The binder covered a surface of bacterial ribose-5-phosphate isomerase formed by the enzyme's N-terminal segment, neighboring loops and the end of a later helix. All structures and changes in binding described here came from computation, not experiment.

Target sequence: MIKYSKIFIACDHAGLELKNFLIKSNPKIKFEDLGTNTDESVDYPDFADRVAEKVSQDQHSYGVLVCGSGQGMAMRANKYQNIRAALTWSEEVAKLSRQHNNANILVFGGRLTDHKLASNMLNVFFSTEFEGGRHARRVEKVGSKPKC

Starting binder: MTREEVRAKLRKVEVPEEDIQEIVEIVMKEALESADEDQSVLPPLELENARLIVDLTKEDGKVTFNASLRRYNQ

Predicted structure:
Amino acid sequence: MIKYSKIFIACDHAGLELKNFLIKSNPKIKFEDLGTNTDESVDYPDFADRVAEKVSQDQHSYGVLVCGSGQGMAMRANKYQNIRAALTWSEEVAKLSRQHNNANILVFGGRLTDHKLASNMLNVFFSTEFEGGRHARRVEKVGSKPKC
Amino acid sequence: MTREEVRAKLRKVEVPEEDIQEIVEIVMKEALESADEDQSVLPPLELENARLIVDLTKEDGKVTFNASLRRYNQ
Repeated sequence: MIKYSKIFIACDHAGLELKNFLIKSNPKIKFEDLGTNTDESVDYPDFADRVAEKVSQDQHSYGVLVCGSGQGMAMRANKYQNIRAALTWSEEVAKLSRQHNNANILVFGGRLTDHKLASNMLNVFFSTEFEGGRHARRVEKVGSKPKC
Repeated sequence: MTREEVRAKLRKVEVPEEDIQEIVEIVMKEALESADEDQSVLPPLELENARLIVDLTKEDGKVTFNASLRRYNQ
């Protein structure tokens, strides 16, 4: 049976408005929302972990993470060996993250990213396929365990 | 956009024949439910050894279907 890729989404309190906008504006995407869902202050690494763990366990899934600048979410998610989280700020960056880097988690800075632009970047991300070829070897190196 | 047009495009990108009928039904359902003028992006469709990206674009009441298939590396 054919099914859609699962798409997990999470944010900290600084990303809540953008997360909710992305969910509402993209009704054909059935996001699995992993929080947060209140404006109370939370620790963004906890929510990066929720998404990164799900995506690490399912090669047919993707994630979306939103915090204030996106930096911390991207840094934390990228601690997971099978995760390639892409901090994005333009449609071209979102495209290349899929096309060249096989990114499986899309990251936005919720305080720094225009909502419409973020929705466009999300659409580009999910409509762009990994090119493979010479990029596959380099992506494999990114995912390999470094010496230290 | 007709079922035959969708089938032809799926065959052109080498979607496995056993998957075509189910994908056609998914695409036709989504095309009918797409009422807006904006591009509707669907999540990728997961096949046994491949991922299919489906793009439905609605302009001036006309629906255009595009697809690309990427096989997973073994």

The binder's second helix lay against target Ile2 and reached Tyr4 and Lys28. The following loop set binder Pro43 among hydrophobic side chains, while binder Pro44 and Glu46 paired with the backbone of target Ser5 and Lys3, respectively. The binder's second and third strands met the region around target Glu129. Each variant was built on and compared with the best design so far, the current lead.

Glu33Ala with Leu47Glu was strongly disfavored by the calculation, which gave no reliable bound arrangement. Binder Leu47 had rested on target Ile2, whereas binder Glu33 had only grazed target Lys28. Placing a carboxylate against an aliphatic side chain was the likelier liability, although the mutations were not separated.

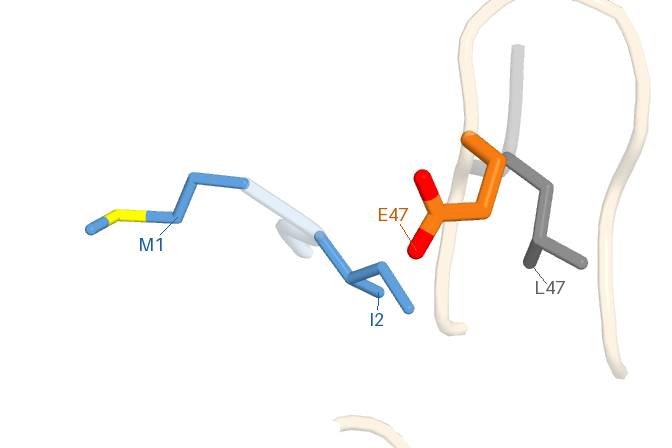
Leu47Glu overlaid on the earlier design's pose, with the old side chain gray, the new one orange and target Met1 and Ile2 blue. These views use one predicted model apiece and draw its polar contacts as dashes; the text follows the consensus of the predictions, so the two can differ.

Glu37Asp and Glu46Ile together were predicted to weaken binding greatly. Binder Glu37 had no persistent partner on the target, but Glu46 had hydrogen-bonded to target Ser5 and His60. Isoleucine cannot make those side-chain bonds, yet the variant could not be placed with confidence, leaving the cause unresolved.

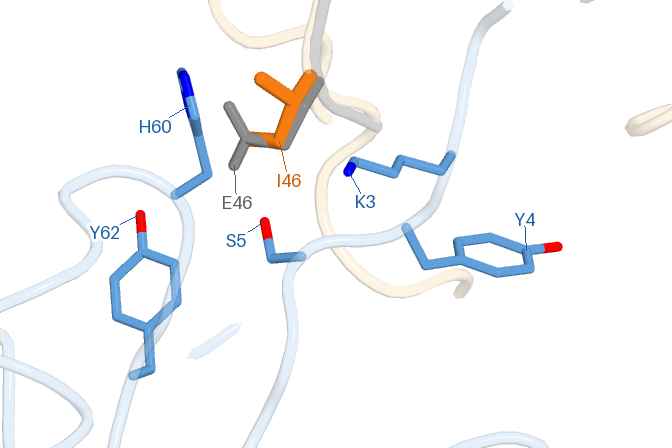
Glu46Ile superimposed on the earlier pose, near target Lys3, Ser5 and His60.

Arg51Gln with Arg70Lys was expected to reduce affinity. Binder Gln51 hydrogen-bonded to target Ser5, Tyr62 and the His60 backbone, but lacked the arginine's salt bridge to target Glu129. Binder position 70 also lost its hold on that glutamate. The new hydrogen bonds, including one from binder Ser68 to target Glu129, apparently did not compensate.

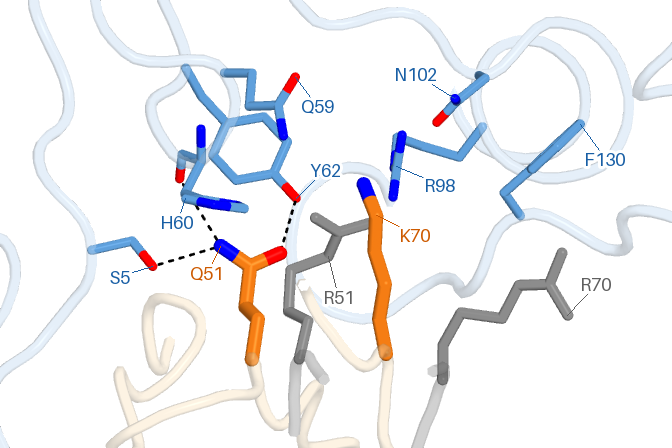
Arg51Gln and Arg70Lys with target Ser5, His60, Tyr62, Arg98 and Phe130.

Combining Leu45Tyr and Leu47Val was predicted to destabilize the complex severely, and no dependable pose emerged. Both binder leucines had contacted target Ile2, with Leu45 also meeting target Tyr4. A larger, more polar ring beside a shorter, branched side chain may have spoiled this hydrophobic fit.

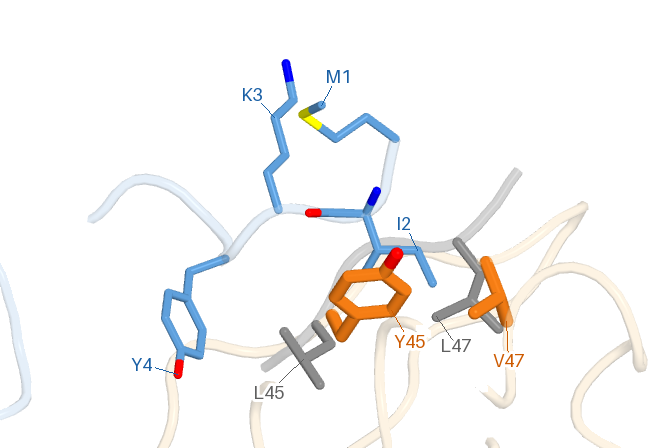
Leu45Tyr and Leu47Val laid onto the earlier pose, beside target Met1 through Tyr4.

The pair Ser40Glu and Pro43Ser was strongly disfavored by the calculation, which left the binder's position uncertain. Binder Ser40 had touched target Lys28, and binder Pro43 had nestled among target Tyr4, Ile7 and Ile29. Serine offers neither proline's nonpolar ring nor its backbone restraint, and either loss could have mattered.

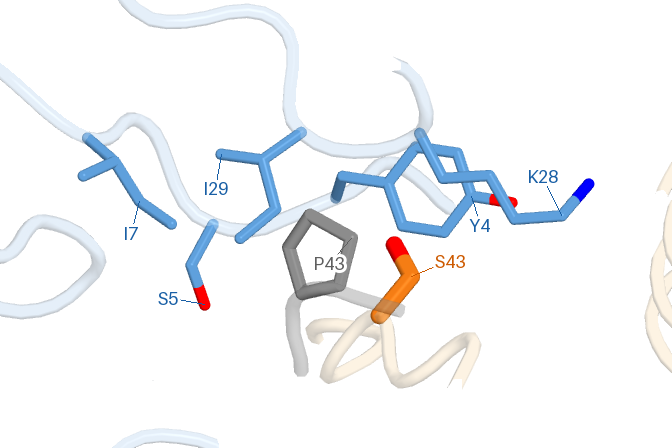
Pro43Ser overlaid on the earlier pose, among target Tyr4, Ile7 and Ile29.

Glu30Arg with Ser68Glu was expected to reduce affinity sharply, with no trustworthy model of the complex. Binder Glu30 had hydrogen-bonded to target Tyr4 and formed a salt bridge with Lys28, while binder Ser68 lay just within reach of target Glu129. Each mutation would bring like charges together, suggesting repulsion at either site or both.

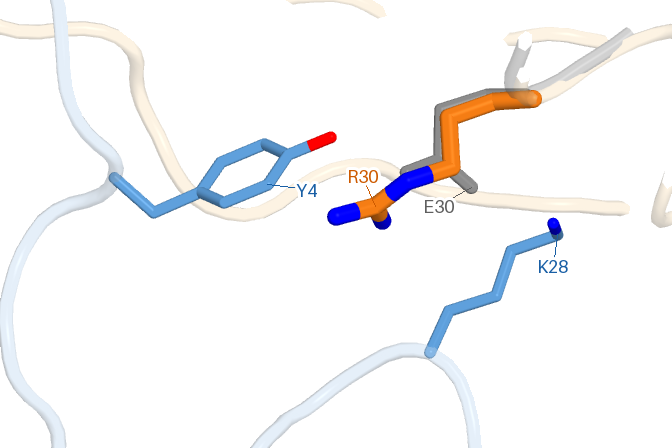
Glu30Arg superimposed on the earlier pose, with target Tyr4 and Lys28.

When Pro43Val accompanied Leu45Val, binding was predicted to weaken greatly, and no convincing pose was found. The original binder residues had together covered target Ile2, Tyr4, Ile7 and Ile29. Since valine is also nonpolar, shape or backbone geometry seemed to matter beyond hydrophobicity.

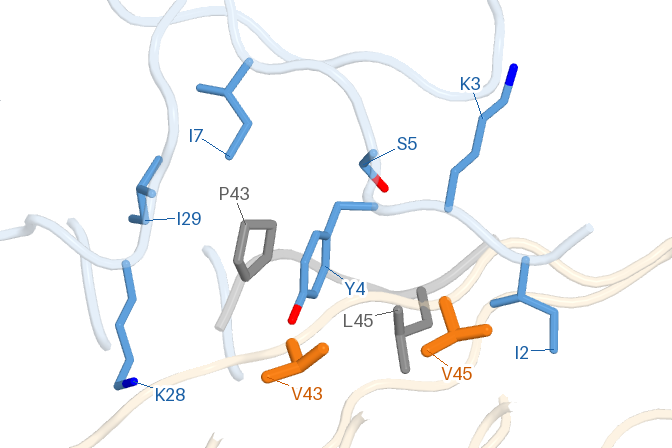
Pro43Val and Leu45Val laid onto the earlier pose, with target Ile2, Tyr4, Ile7 and Ile29.

Asp55Lys with Asp60Asn was predicted to strengthen binding, and this variant became the current lead. Neither binder aspartate had engaged the target steadily. Binder Lys55 now brushed target Ser127, binder Asn60 stayed clear, and target Lys28 switched its salt bridge from binder Glu30 to Asp38. These contacts did not clearly explain the gain, though the binder's reduced negative charge may have contributed.

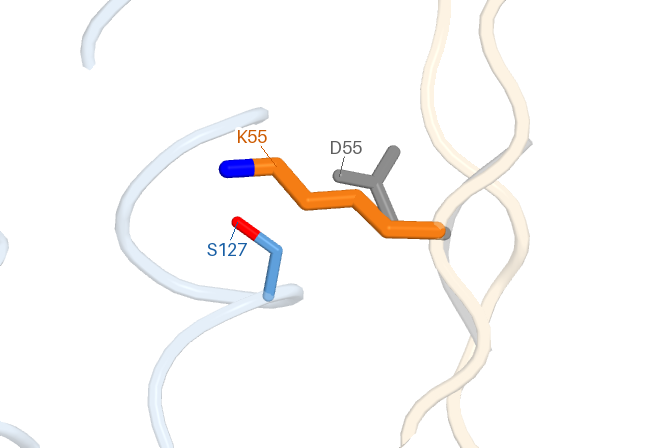
Asp55Lys beside target Ser127.

Ser40Val with Glu46Val was expected to enhance affinity, and both were carried forward. Binder Val46 gave up the hydrogen bonds to target Ser5 and His60 but still lay against both and kept its backbone pairing with Lys3. Binder Val40, like the serine, made only glancing contact. Target Lys28 now formed salt bridges with binder Glu30 and Glu33 instead of Asp38. Either this rearrangement or a compact side chain that is easier to desolvate at position 46 could have helped.

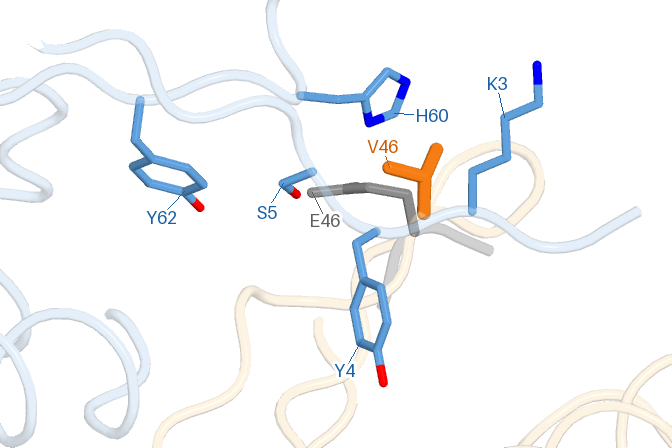
Glu46Val with target Lys3, Ser5 and His60.

Val41Phe and Pro44Ser were predicted to destabilize the complex markedly. Binder Phe41 retained contact with target Asn123 but not Ile29. Binder Ser44 kept the backbone bonds to target Ser5 and added a side-chain bond, yet lost proline's packing against Ser5 and Tyr62. Binder Leu42 also left target Tyr4 and Lys28, suggesting a more loosely seated loop.

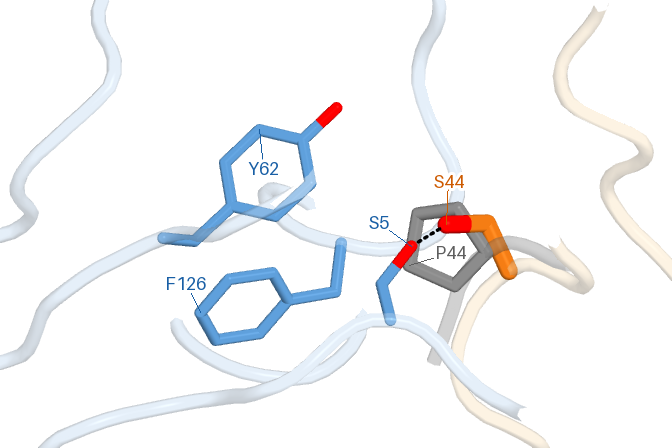
Pro44Ser with target Ser5, Tyr62 and Phe126.

Lys58Phe with Leu69Tyr was favored by the calculation and became the current lead. Neither position touched the target consistently, before or after. Binder Ser68 settled against target Glu129, while binder Arg51 lost its hydrogen bond to target Tyr62. The contacts offered no clear explanation, although an effect on the binder's own second and third strands, which carried the mutations, was possible.

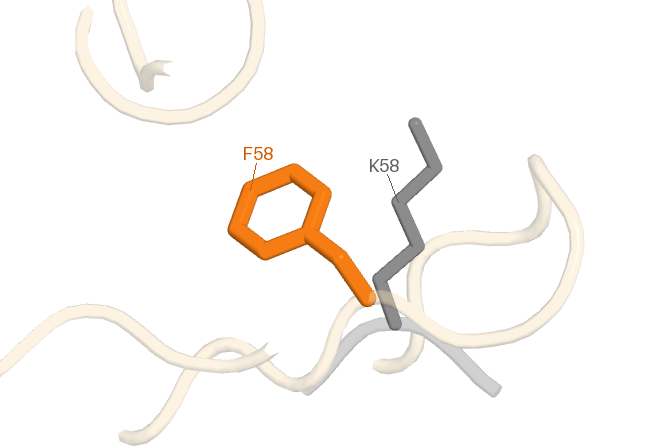
Lys58Phe, with no target residue close enough to be drawn.

For Asp19Val with Pro43Phe, a large reduction in affinity was expected, and the binder could not be positioned reliably. Binder Asp19 had lain against target Ile2. Phenylalanine may have been too bulky for proline's niche among target Tyr4, Ile7 and Ile29, or unable to hold the loop's shape.

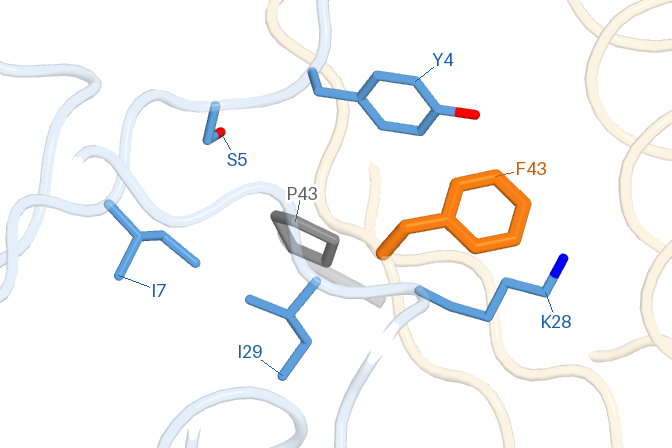
Pro43Phe overlaid on the earlier pose, among target Tyr4, Ile7 and Ile29.

Glu30Lys with Val46Ile was predicted to weaken binding substantially. Binder Lys30 rested on target Tyr4 without the former hydrogen bond, and target Lys28 lost its salt bridges to binder positions 30 and 33. Binder Ile46 kept valine's contacts and added target Tyr4. Charge reversal was a plausible cause, but Ile46 had now appeared in two strongly disfavored variants and could not be cleared.

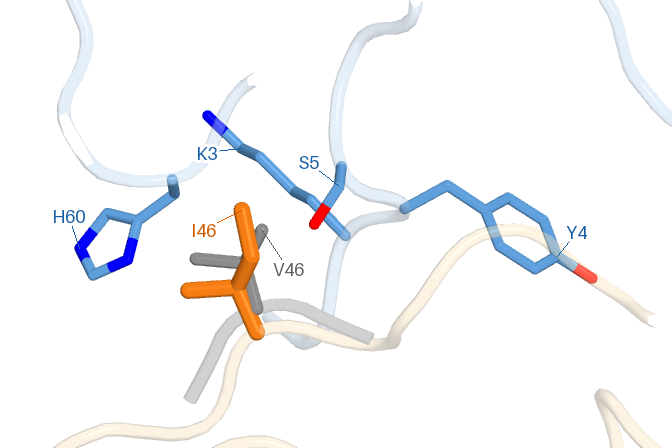
Val46Ile with target Lys3, Tyr4, Ser5 and His60.

Ala50Gly with Ile53Leu left predicted affinity essentially unchanged, so the current lead was retained. Binder Gly50 lost only a marginal contact with target His60, and binder Leu53 covered target Ser127, Thr128 and Glu129 as isoleucine had. This patch seemed to accept either aliphatic shape.

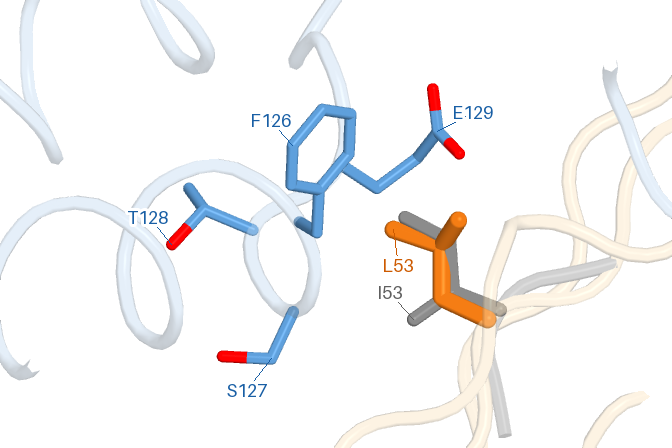
Ile53Leu beside target Phe126 through Glu129.

Leu45Phe with Arg51Val was heavily disfavored by the calculation. Binder Phe45 still met target Ile2 and Tyr4, but binder Val51 made no lasting contact, and several contacts of the binder's loop disappeared. Losing the salt bridge to target Glu129 may have outweighed relief from the like charge of target Arg98, though the larger ring could also have displaced the loop.

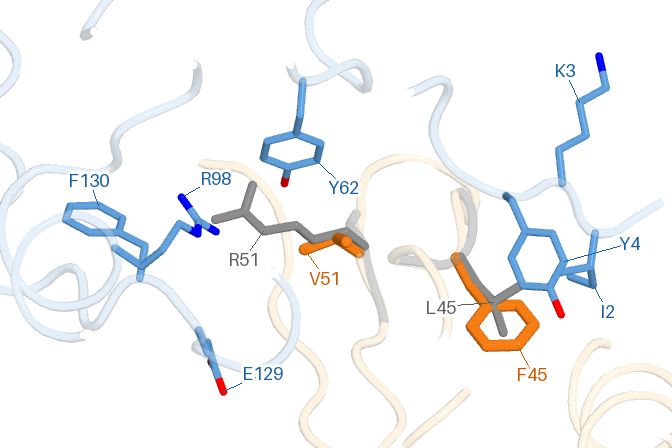
Leu45Phe and Arg51Val with target Ile2, Tyr4, Arg98 and Glu129.

Gln39Tyr with the reversion Val46Glu was predicted to destabilize the complex. Binder Tyr39 leaned on target Asn123 instead of hydrogen-bonding to it, and bonded to target Asn120. Binder Glu46 kept the backbone pairing but did not recover its side-chain hydrogen bonds, and it lay near target Asp58, where repulsion may have contributed.

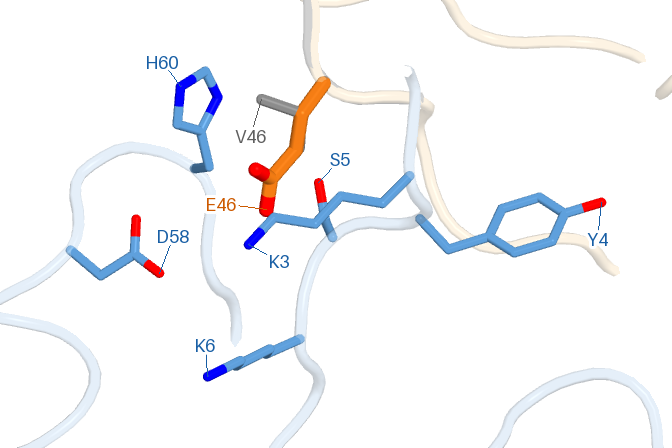
Val46Glu with target Lys3, Ser5, Asp58 and His60.

The best design thus carried Ser40Val, Glu46Val, Asp55Lys, Lys58Phe, Asp60Asn and Leu69Tyr. The calculation strongly favored it over the starting binder and modelled its interface with confidence.

Final binder: MTREEVRAKLRKVEVPEEDIQEIVEIVMKEALESADEDQVVLPPLVLENARLIVKLTFENGKVTFNASYRRYNQ

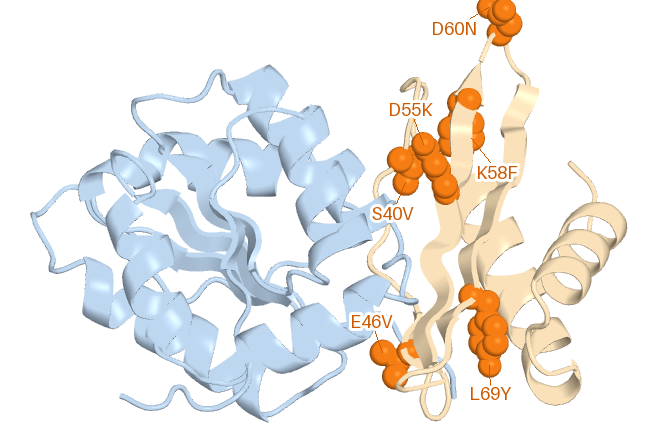
The whole final complex, with the target pale blue, the binder pale orange and side chains that differ from the start as orange spheres.

Overall, the predictions favored a binder that paired with the backbone of target Lys3 and Ser5 and fitted closely around Ile2, Tyr4, Ile7 and Ile29. On the binder, this meant Val41, prolines at 43 and 44, leucines at 45 and 47, and a compact valine at 46. Complementary charges flanked this core, with binder Glu30 and Glu33 facing target Lys28 and binder Arg51 facing target Glu129, while either isoleucine or leucine served at binder position 53. Changes outside the main contacts also accompanied predicted gains. Because mutations came in pairs, individual preferences remained inferences, but the predictions argued against replacing the prolines, resizing or charging the leucines, removing Arg51, or placing like charges beside target Lys28, Asp58 or Glu129.